# Designing a helical minibinder for a GP46 family protein

This site on a GP46 family protein from Chromobacteriaceae posed a problem of mixed charge. An arginine-rich helix, interrupted by glutamates, lay beside a strand that presented another glutamate, a phenylalanine and backbone hydrogen-bonding groups. The 84-residue minibinder had to accommodate positive, negative and nonpolar surfaces at close quarters.

Target sequence: MDAFISPQTRDYDGTQVTSLENAVYLRLTTPRGSLWHDPTLGSRLHLLAREKDVARVRRLGEEYVREALQPLLDDGRALSLEVFGIRLERGFIAVYAQLTDANGNAVPLNAWVPVS

Starting binder: SIAQIEFIIQHYATNVAEDADDLDGKIDAGESQEVKDEIIRPIDRKLGRSEKHMRNNPGIAPGLRERVAQLRQRFEALLRRINQ

Predicted starting complex, target first:
């Protein structure tokens, strides 16, 4: 199962990645607190790197994903967020989710977030 | 689409069933409220989201509606045990 979150621009025949998807990628992959100019930007997913309880990884990972993406919901760039799965792999967390953008379109999110 | 929404609800129901089992065990073990709340919050959210999806989509399979209703009843019973 391949992750599909990457920066892309709309193209004549290519797969498109919107500015929303780029914002998601940034917010999931930046460790929260690591940017001095915006310490609340990012996610706490890195805190799960050594968690061995699979159910706890899922529960906290979903909470941390929602925390990281909440500003997109708050400012209206996304209308809703559904998280389908969180799985800790060696050195990354796999995130499977779907946003609904401001136009009501589903935006699937499949991200591999480095956490080591 | 209805199929995507049913997929989401099925995922949530599976997670809720597993988490309800875990919560049941934490209650029996006398774990702290903080430990139980970590399990309660995602159950509450997923049941609420599932129920909203079903309200917005009348075509959702009746068996799935019944499964979500049963999980809601189980969750409420667990909460009553905690609050006694």
């Amino acid at each position: 199962m391949d992750a599909f979150i990457s920066p892309q621009t709309r193209d004549y025949d290519g797969t498109q990645v919107t500015s929303l998807e780029n914002a998601v990628y940034l917010r999931l992959t930046t460790p929260r607190g690591s940017l001095w100019h915006d310490p609340t930007l990012g996610s706490r997913l890195h805190l799960l790197a050594r968690e061995k309880d699979v159910a706890r990884v899922r529960r906290l990972g979903e909470e941390y994903v929602r925390e990281a993406l909440q500003p997109l919901l708050d400012d209206g760039r996304a209308l809703s967020l559904e998280v389908f799965g969180i799985r800790l792999e060696r050195g990354f967390i796999a995130v499977y989710a779907q946003l609904t953008d401001a136009n009501g379109n589903a935006v699937p999110l499949n991200a591999w977030v480095p956490v080591s | 689409s209805i199929a995507q929404i049913e997929f989401i609800i099925q995922h949530y129901a599976t997670n809720v069933a597993e988490d309800a089992d875990d919560l049941d065990g934490k209650i029996d073990a006398g774990e702290s409220q903080e430990v139980k709340d970590e399990i309660i919050r995602p159950i509450d959210r997923k049941l609420g989201r599932s129920e909203k999806h079903m309200r917005n989509n009348p075509g959702i399979a009746p068996g799935l509606r019944e499964r979500v209703a049963q999980l809601r009843q189980r969750f409420e019973a667990l909460l009553r045990r905690i609050n006694q």

All structures and binding effects described here were computed, and none was tested by experiment.

Initially, binder helix 1 reached from target Phe84 and Glu82 to target Arg58 and Arg59, while binder helix 2 ran along the target helix and also met Glu82. Each variant carried two binder replacements, made on the best design so far, called the template.

## The arginine-rich helix and neighboring strand

Asn15Ala with Asp19Leu ranked far worse than the starting design. Binder Asn15 had rested against target Arg58, and binder Asp19 had formed salt bridges with target Arg58 and Arg59. The variant could not be placed reliably on the target. Removing a carboxylate from between two arginines was a plausible cause, although the two replacements were not separated.

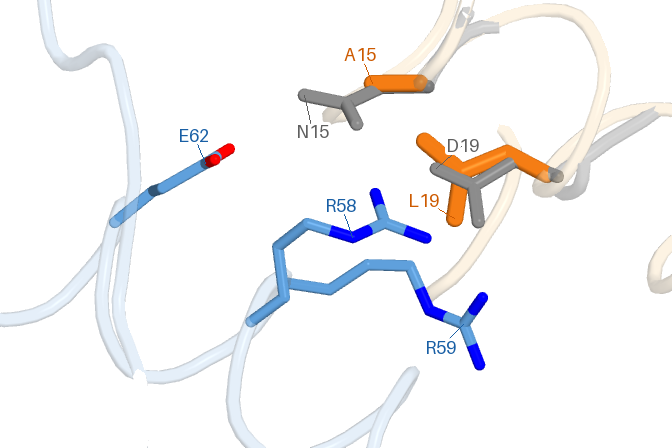
Asn15Ala and Asp19Leu overlaid on the earlier pose, with old side chains gray, new ones orange and target Arg58, Arg59 and Glu62 blue. Throughout, dashed lines are the polar contacts of just the one model drawn; only those that persist from model to model count as bonds in the text.

Predicted affinity increased with Arg45Tyr and Arg49Phe, and this variant became the template. Binder Arg45 had held a positive charge close to target Arg66, whereas the neutral tyrosine hydrogen-bonded to target Arg66 and Glu82. Binder Phe49 lay against Glu82 in place of a salt bridge, and binder His53 lost its hydrogen bond there. Relief of charge repulsion may have outweighed those losses.

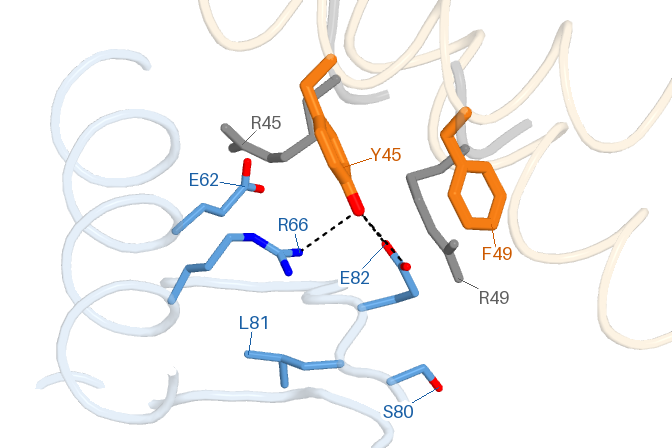
Arg45Tyr and Arg49Phe beside target Glu62, Arg66 and Glu82.

Asn15Asp and Tyr45Asn were computed to be strongly unfavorable, so the template stayed. No dependable pose showed what became of the former contacts, from binder Asn15 to target Arg58 and from binder Tyr45 to target Arg66 and Glu82. Aspartate could in principle complement an arginine, but asparagine may have been too short to reach the tyrosine's partners.

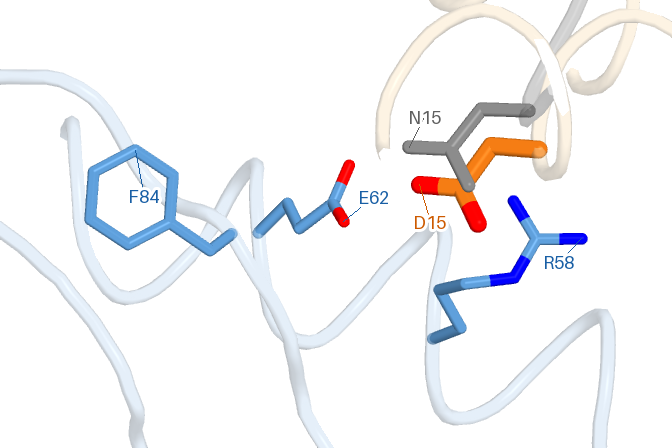
Asn15Asp with target Arg58, Glu62 and Phe84.

Combining Arg41Phe with Phe49His greatly reduced predicted binding. Binder Arg41 had paired with target Glu63 and binder Phe49 had touched target Glu82, but neither new ring kept a consistent contact. Glu82 regained its hydrogen bond from binder His53 and lost the one from binder Tyr45. The missing salt bridge probably contributed, since phenylalanine offered no charge to replace it.

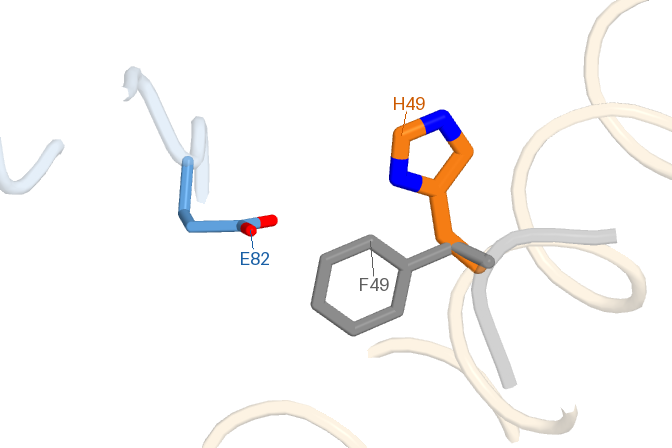
Phe49His near target Glu82.

The variant carrying Tyr12Phe and Ile39Thr ranked far below the template. Binder Tyr12 had hydrogen-bonded to target Glu82, and binder Ile39 had leaned on target Arg59. Phenylalanine lacked the bonding hydroxyl, while threonine offered less nonpolar surface to the arginine's long side chain. With the binding geometry uncertain, either could have been responsible.

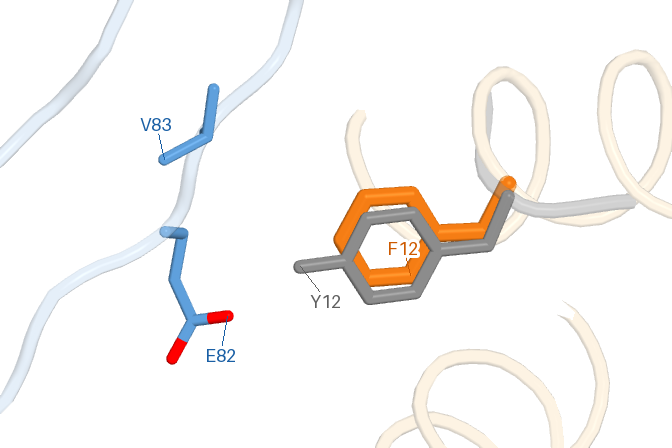
Tyr12Phe beside target Glu82 and Val83.

With Ile39Asp and Pro42Glu, predicted affinity decreased sharply. Both original binder residues had sat against target Arg59, and no credible complex emerged without them. That arginine already had acidic partners in binder Asp19 and Asp22, so further acids may have crowded negative charge together while removing nonpolar support.

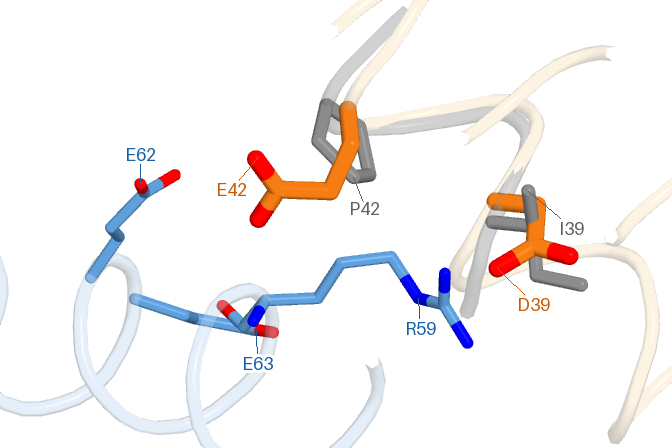
Ile39Asp and Pro42Glu overlaid on the earlier pose, near target Arg59, Glu62 and Glu63.

Glu38Asp with Tyr45Phe was computed to be highly unfavorable. Binder Glu38 had formed a salt bridge with target Arg56 and touched target Leu60, while binder Tyr45 had hydrogen-bonded to target Arg66 and Glu82. The variant's placement was unresolved. Although both replacements were conservative, the shorter acid or the absent hydroxyl could have broken a distance-sensitive interaction.

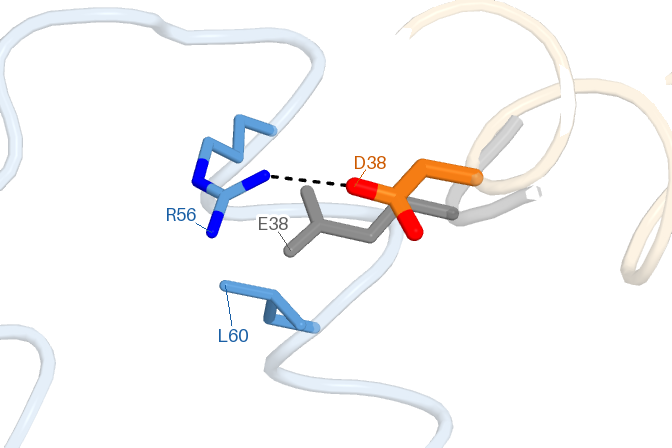
Glu38Asp next to target Arg56 and Leu60.

Asp19Val and Asp22Ser together ranked much worse. They removed the binder carboxylates that had paired with target Arg59 and, at position 19, also with target Arg58. Binder Asp22 had lain near the like-charged target Asp53, but any relief from that repulsion appeared insufficient. No trustworthy pose was available to check this reading.

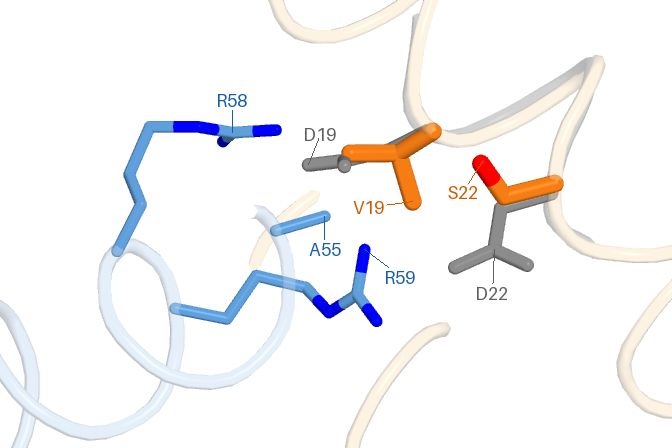
Asp19Val and Asp22Ser overlaid on the earlier pose, with target Ala55, Arg58 and Arg59.

Predicted binding was greatly reduced by Arg41Leu with Lys46Glu. Binder Arg41 and Lys46 had formed salt bridges with target Glu63 and Glu62, respectively, and the variant had no well-defined position. Although the lysine had also been close to target Arg58, reversing its charge presumably set one acid against another at Glu62.

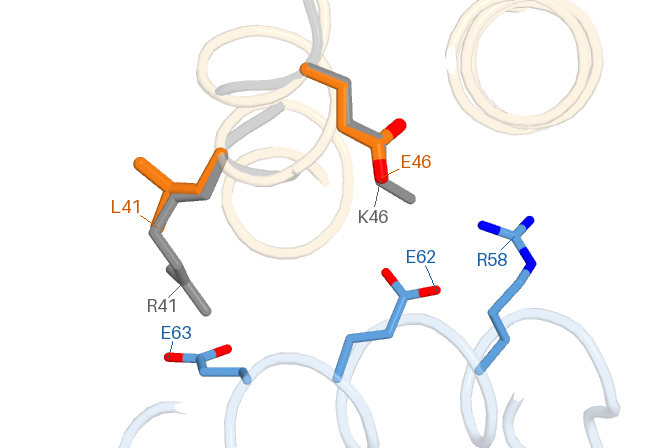
Arg41Leu and Lys46Glu overlaid on the earlier pose, with target Arg58, Glu62 and Glu63.

## Around target Glu82 and Phe84

Phe7Tyr and Tyr12Phe caused a large decrease in predicted affinity. Binder position 7 lost its steady contact with target Phe84. Binder Phe12 only grazed target Glu82 and Val83, without the tyrosine's hydrogen bond to Glu82. Both variants containing Tyr12Phe had thus fared poorly, which suggested a role for the hydroxyl without isolating it.

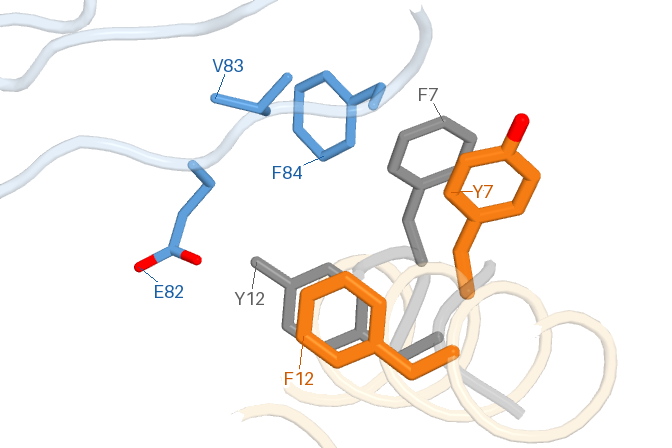
Phe7Tyr and Tyr12Phe along target Glu82, Val83 and Phe84.

Tyr12Arg paired with Asp22Asn ranked far worse. Arginine might have complemented target Glu82, but it replaced a ring that had both lain against and hydrogen-bonded to that residue. Asparagine removed the charge behind a salt bridge to target Arg59. The complex was too uncertain to show which loss mattered.

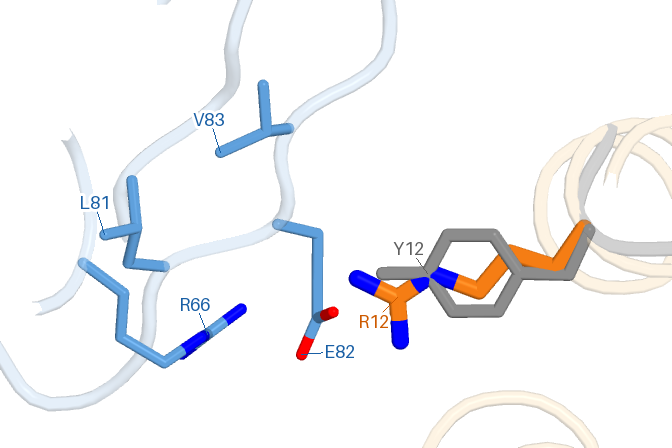
Tyr12Arg overlaid on the earlier pose, among target Arg66, Leu81, Glu82 and Val83.

Ile39Val and Phe49Tyr left predicted binding essentially unchanged, and the template was kept. Binder Val39 still met target Arg59, and binder Tyr49 still rested on target Glu82. Valine apparently preserved enough branched nonpolar surface, while the added hydroxyl at position 49 made no new hydrogen bond to the target.

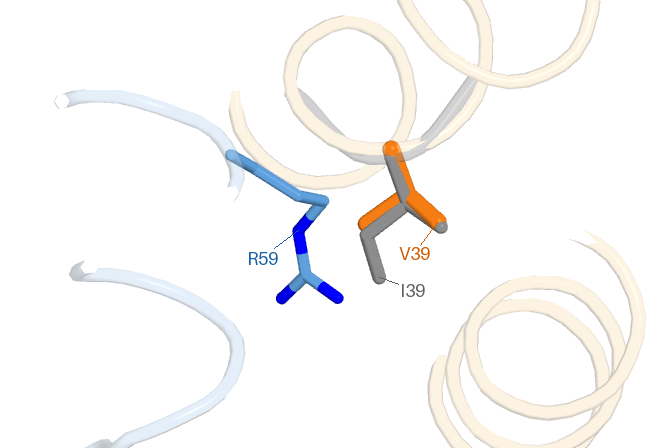
Ile39Val beside target Arg59.

For Tyr12Ile with Phe49Leu, predicted affinity decreased. Binder Ile12 only brushed target Phe84 and no longer engaged target Glu82, whereas binder Leu49 contacted both. Binder Phe7 and His11 stopped packing against Phe84, and binder Tyr45 traded its Glu82 hydrogen bond for one to the backbone of target Val83. Glu82 gained a salt bridge from binder Lys52 and a hydrogen bond from binder His53, which evidently did not compensate.

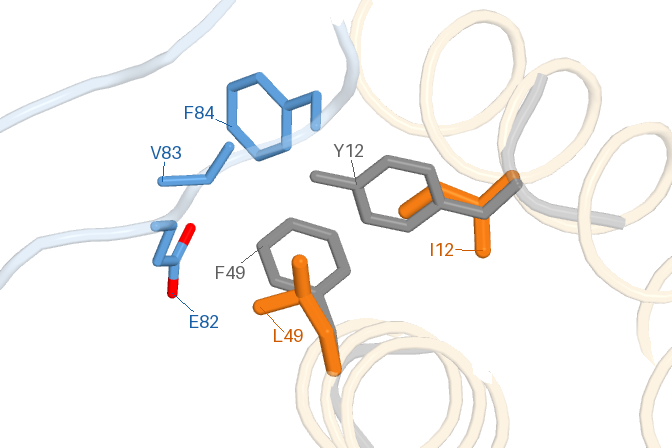
Tyr12Ile and Phe49Leu near target Glu82, Val83 and Phe84, with the old binder overlaid on the new pose.

Phe49Arg and Gln70Glu were computed to be favorable, and both joined Tyr45 in the template. Restoring binder Arg49 recovered the salt bridge to target Glu82, which also regained its hydrogen bond from binder His53 while losing that from Tyr45. Binder position 70, on helix 3, had no persistent target contact before or after. Charge pairing was the more direct explanation, but an indirect effect of Glu70 remained possible.

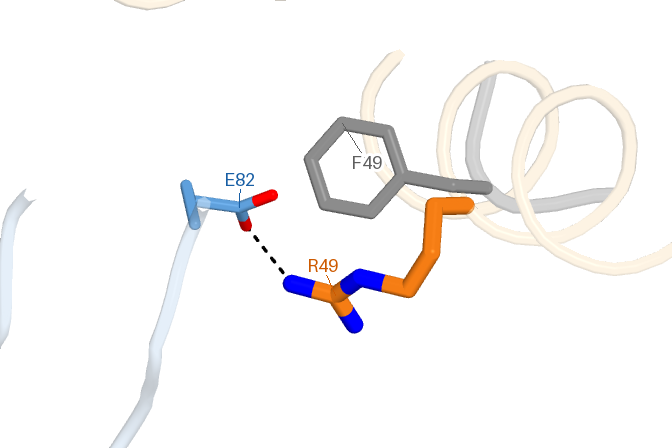
Phe49Arg next to target Glu82.

A variant with Phe7Arg and Ile8Leu ranked about level with this template and was not adopted. Binder Leu8 kept the isoleucine's contacts with target Glu82 and Phe84. Binder Arg7 found no regular partner in place of Phe84, suggesting that the aromatic contact from position 7 was dispensable.

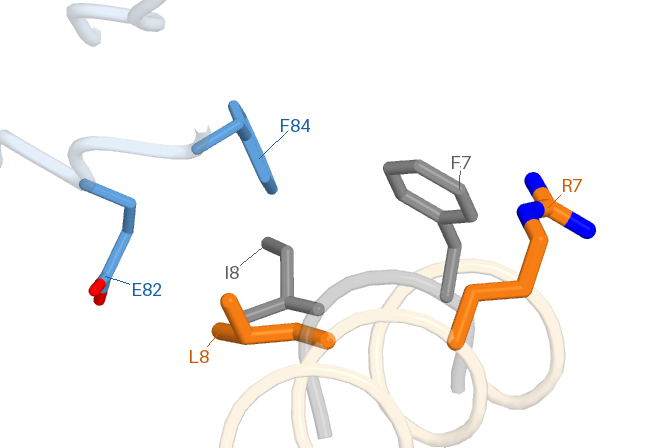
Phe7Arg and Ile8Leu with target Glu82 and Phe84.

Predicted binding improved with Phe7Asn and His11Leu, and both were carried forward. Binder Asn7 made no lasting target contact. Binder Leu11 only skimmed target Phe84, where histidine had provided packing and a backbone hydrogen bond, and binder Ile8 lost contact with target Glu82. These contacts did not explain the gain.

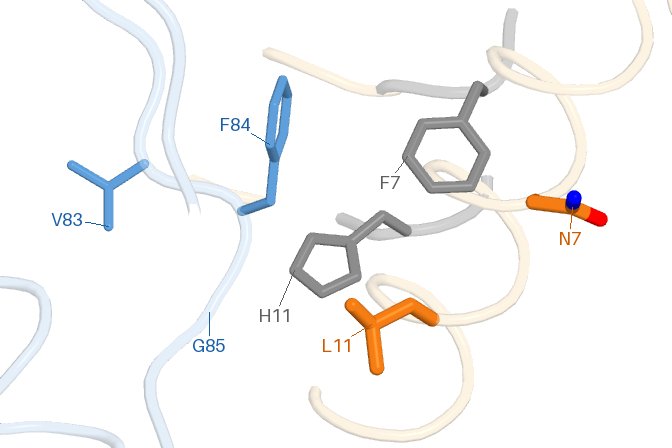
Phe7Asn and His11Leu near target Val83, Phe84 and Gly85.

## Around target Arg58, Arg59 and Arg66

Glu18Leu with Pro42Val ranked far worse than the updated template. Binder Leu18 lay against target Arg58 and hydrogen-bonded to it through its own backbone, but the salt bridge was gone. Binder Val42 scarcely reached target Glu62, whereas proline had supported target Arg59. Binder Asp19 also lost Arg59, and binder Asn15 lost its packing against Arg58, suggesting a disturbance across the arginine patch.

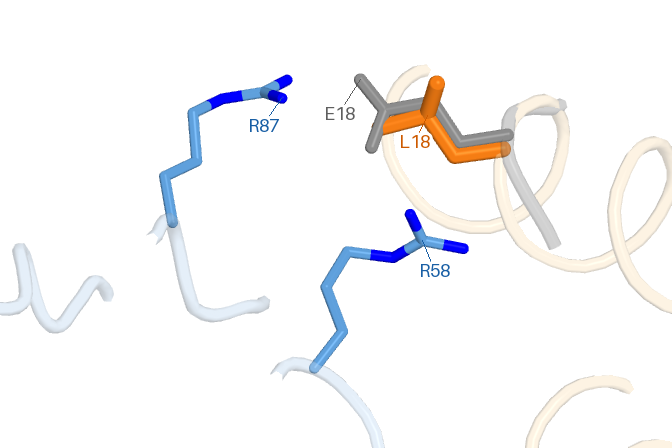
Glu18Leu near target Arg58 and Arg87, with the old binder overlaid on the new pose.

Asp19His and Asp22Tyr were computed to be very unfavorable. The aspartates' salt bridges to target Arg58 and Arg59 disappeared, and the binder adopted a different pose. Binder His19 hydrogen-bonded to target Tyr96, binder Tyr22 did so to target Glu89, and both rings met target Trp112. The shift suggested that the two acids had helped determine where the binder sat.

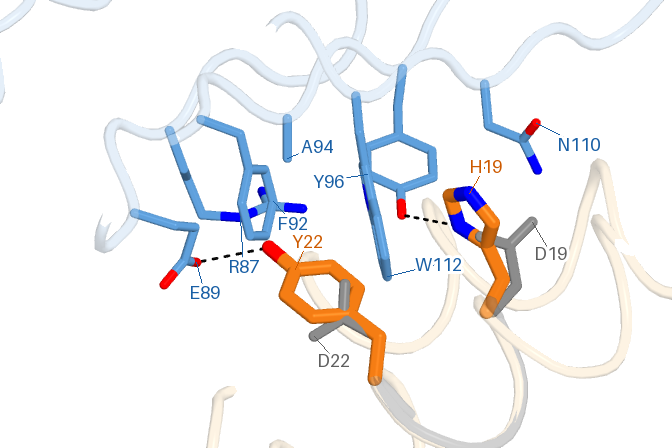
Asp19His and Asp22Tyr among target Glu89, Tyr96, Asn110 and Trp112, with the old binder overlaid on the new pose.

Glu18Ala and Tyr45Arg lowered predicted affinity steeply, and neither was retained. Binder Ala18 could not maintain the salt bridge to target Arg58. Binder Tyr45 had rested on target Arg66 and hydrogen-bonded to the backbone of target Val83. Arginine kept the packing but lost that bond and brought like charges together again, so both replacements plausibly contributed.

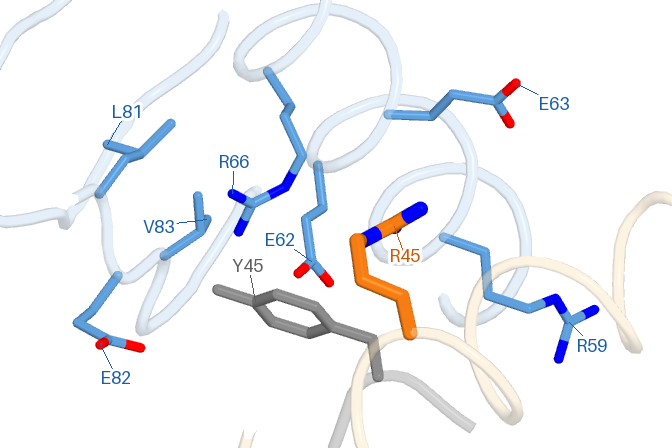
Tyr45Arg with target Glu62, Arg66, Glu82 and Val83.

## The whole interface

The best design carried Phe7Asn, His11Leu, Arg45Tyr and Gln70Glu. It ranked far better than the starting binder, and its interface was predicted with confidence.

Final binder: SIAQIENIIQLYATNVAEDADDLDGKIDAGESQEVKDEIIRPIDYKLGRSEKHMRNNPGIAPGLRERVAELRQRFEALLRRINQ

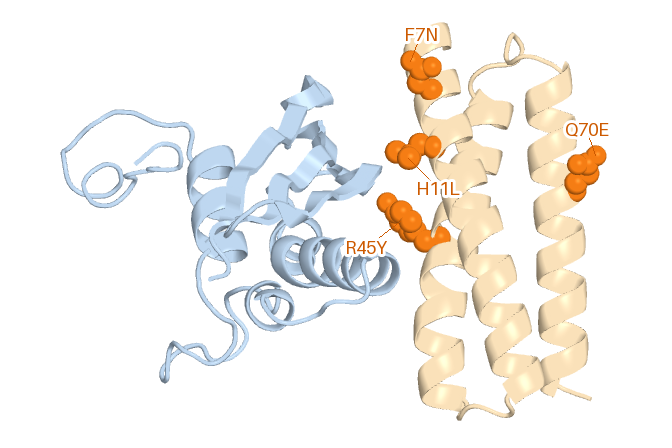
The final complex, with the target pale blue, the binder pale orange and side chains that differ from the start as orange spheres.

Because replacements came in pairs, preferences at single positions remained inferences. Along the target helix, the predictions favored locally matched charges: acids at binder positions 18, 19 and 22 for target Arg58 and Arg59, glutamate at 38 for target Arg56, and basic side chains at 41 and 46 for target Glu63 and Glu62. Neutral packing completed this surface, with binder Asn15 against Arg58, and binder Pro42 and isoleucine or valine at 39 against Arg59.

Along the strand, the predictions favored tyrosines at binder positions 12 and 45, both of which hydrogen-bonded to the backbone of target Val83 in the final model. Target Glu82 was best served by binder Tyr12, Arg49 and His53. Isoleucine or leucine at binder position 8 covered target Phe84, while positions 7 and 11 did not need rings.

The predictions disfavored variants that removed the binder's helix 1 acids or either interface tyrosine, put polar side chains at 39 and 42, stripped the positive charges facing the target helix's glutamates, or returned an arginine to the position beside target Arg66.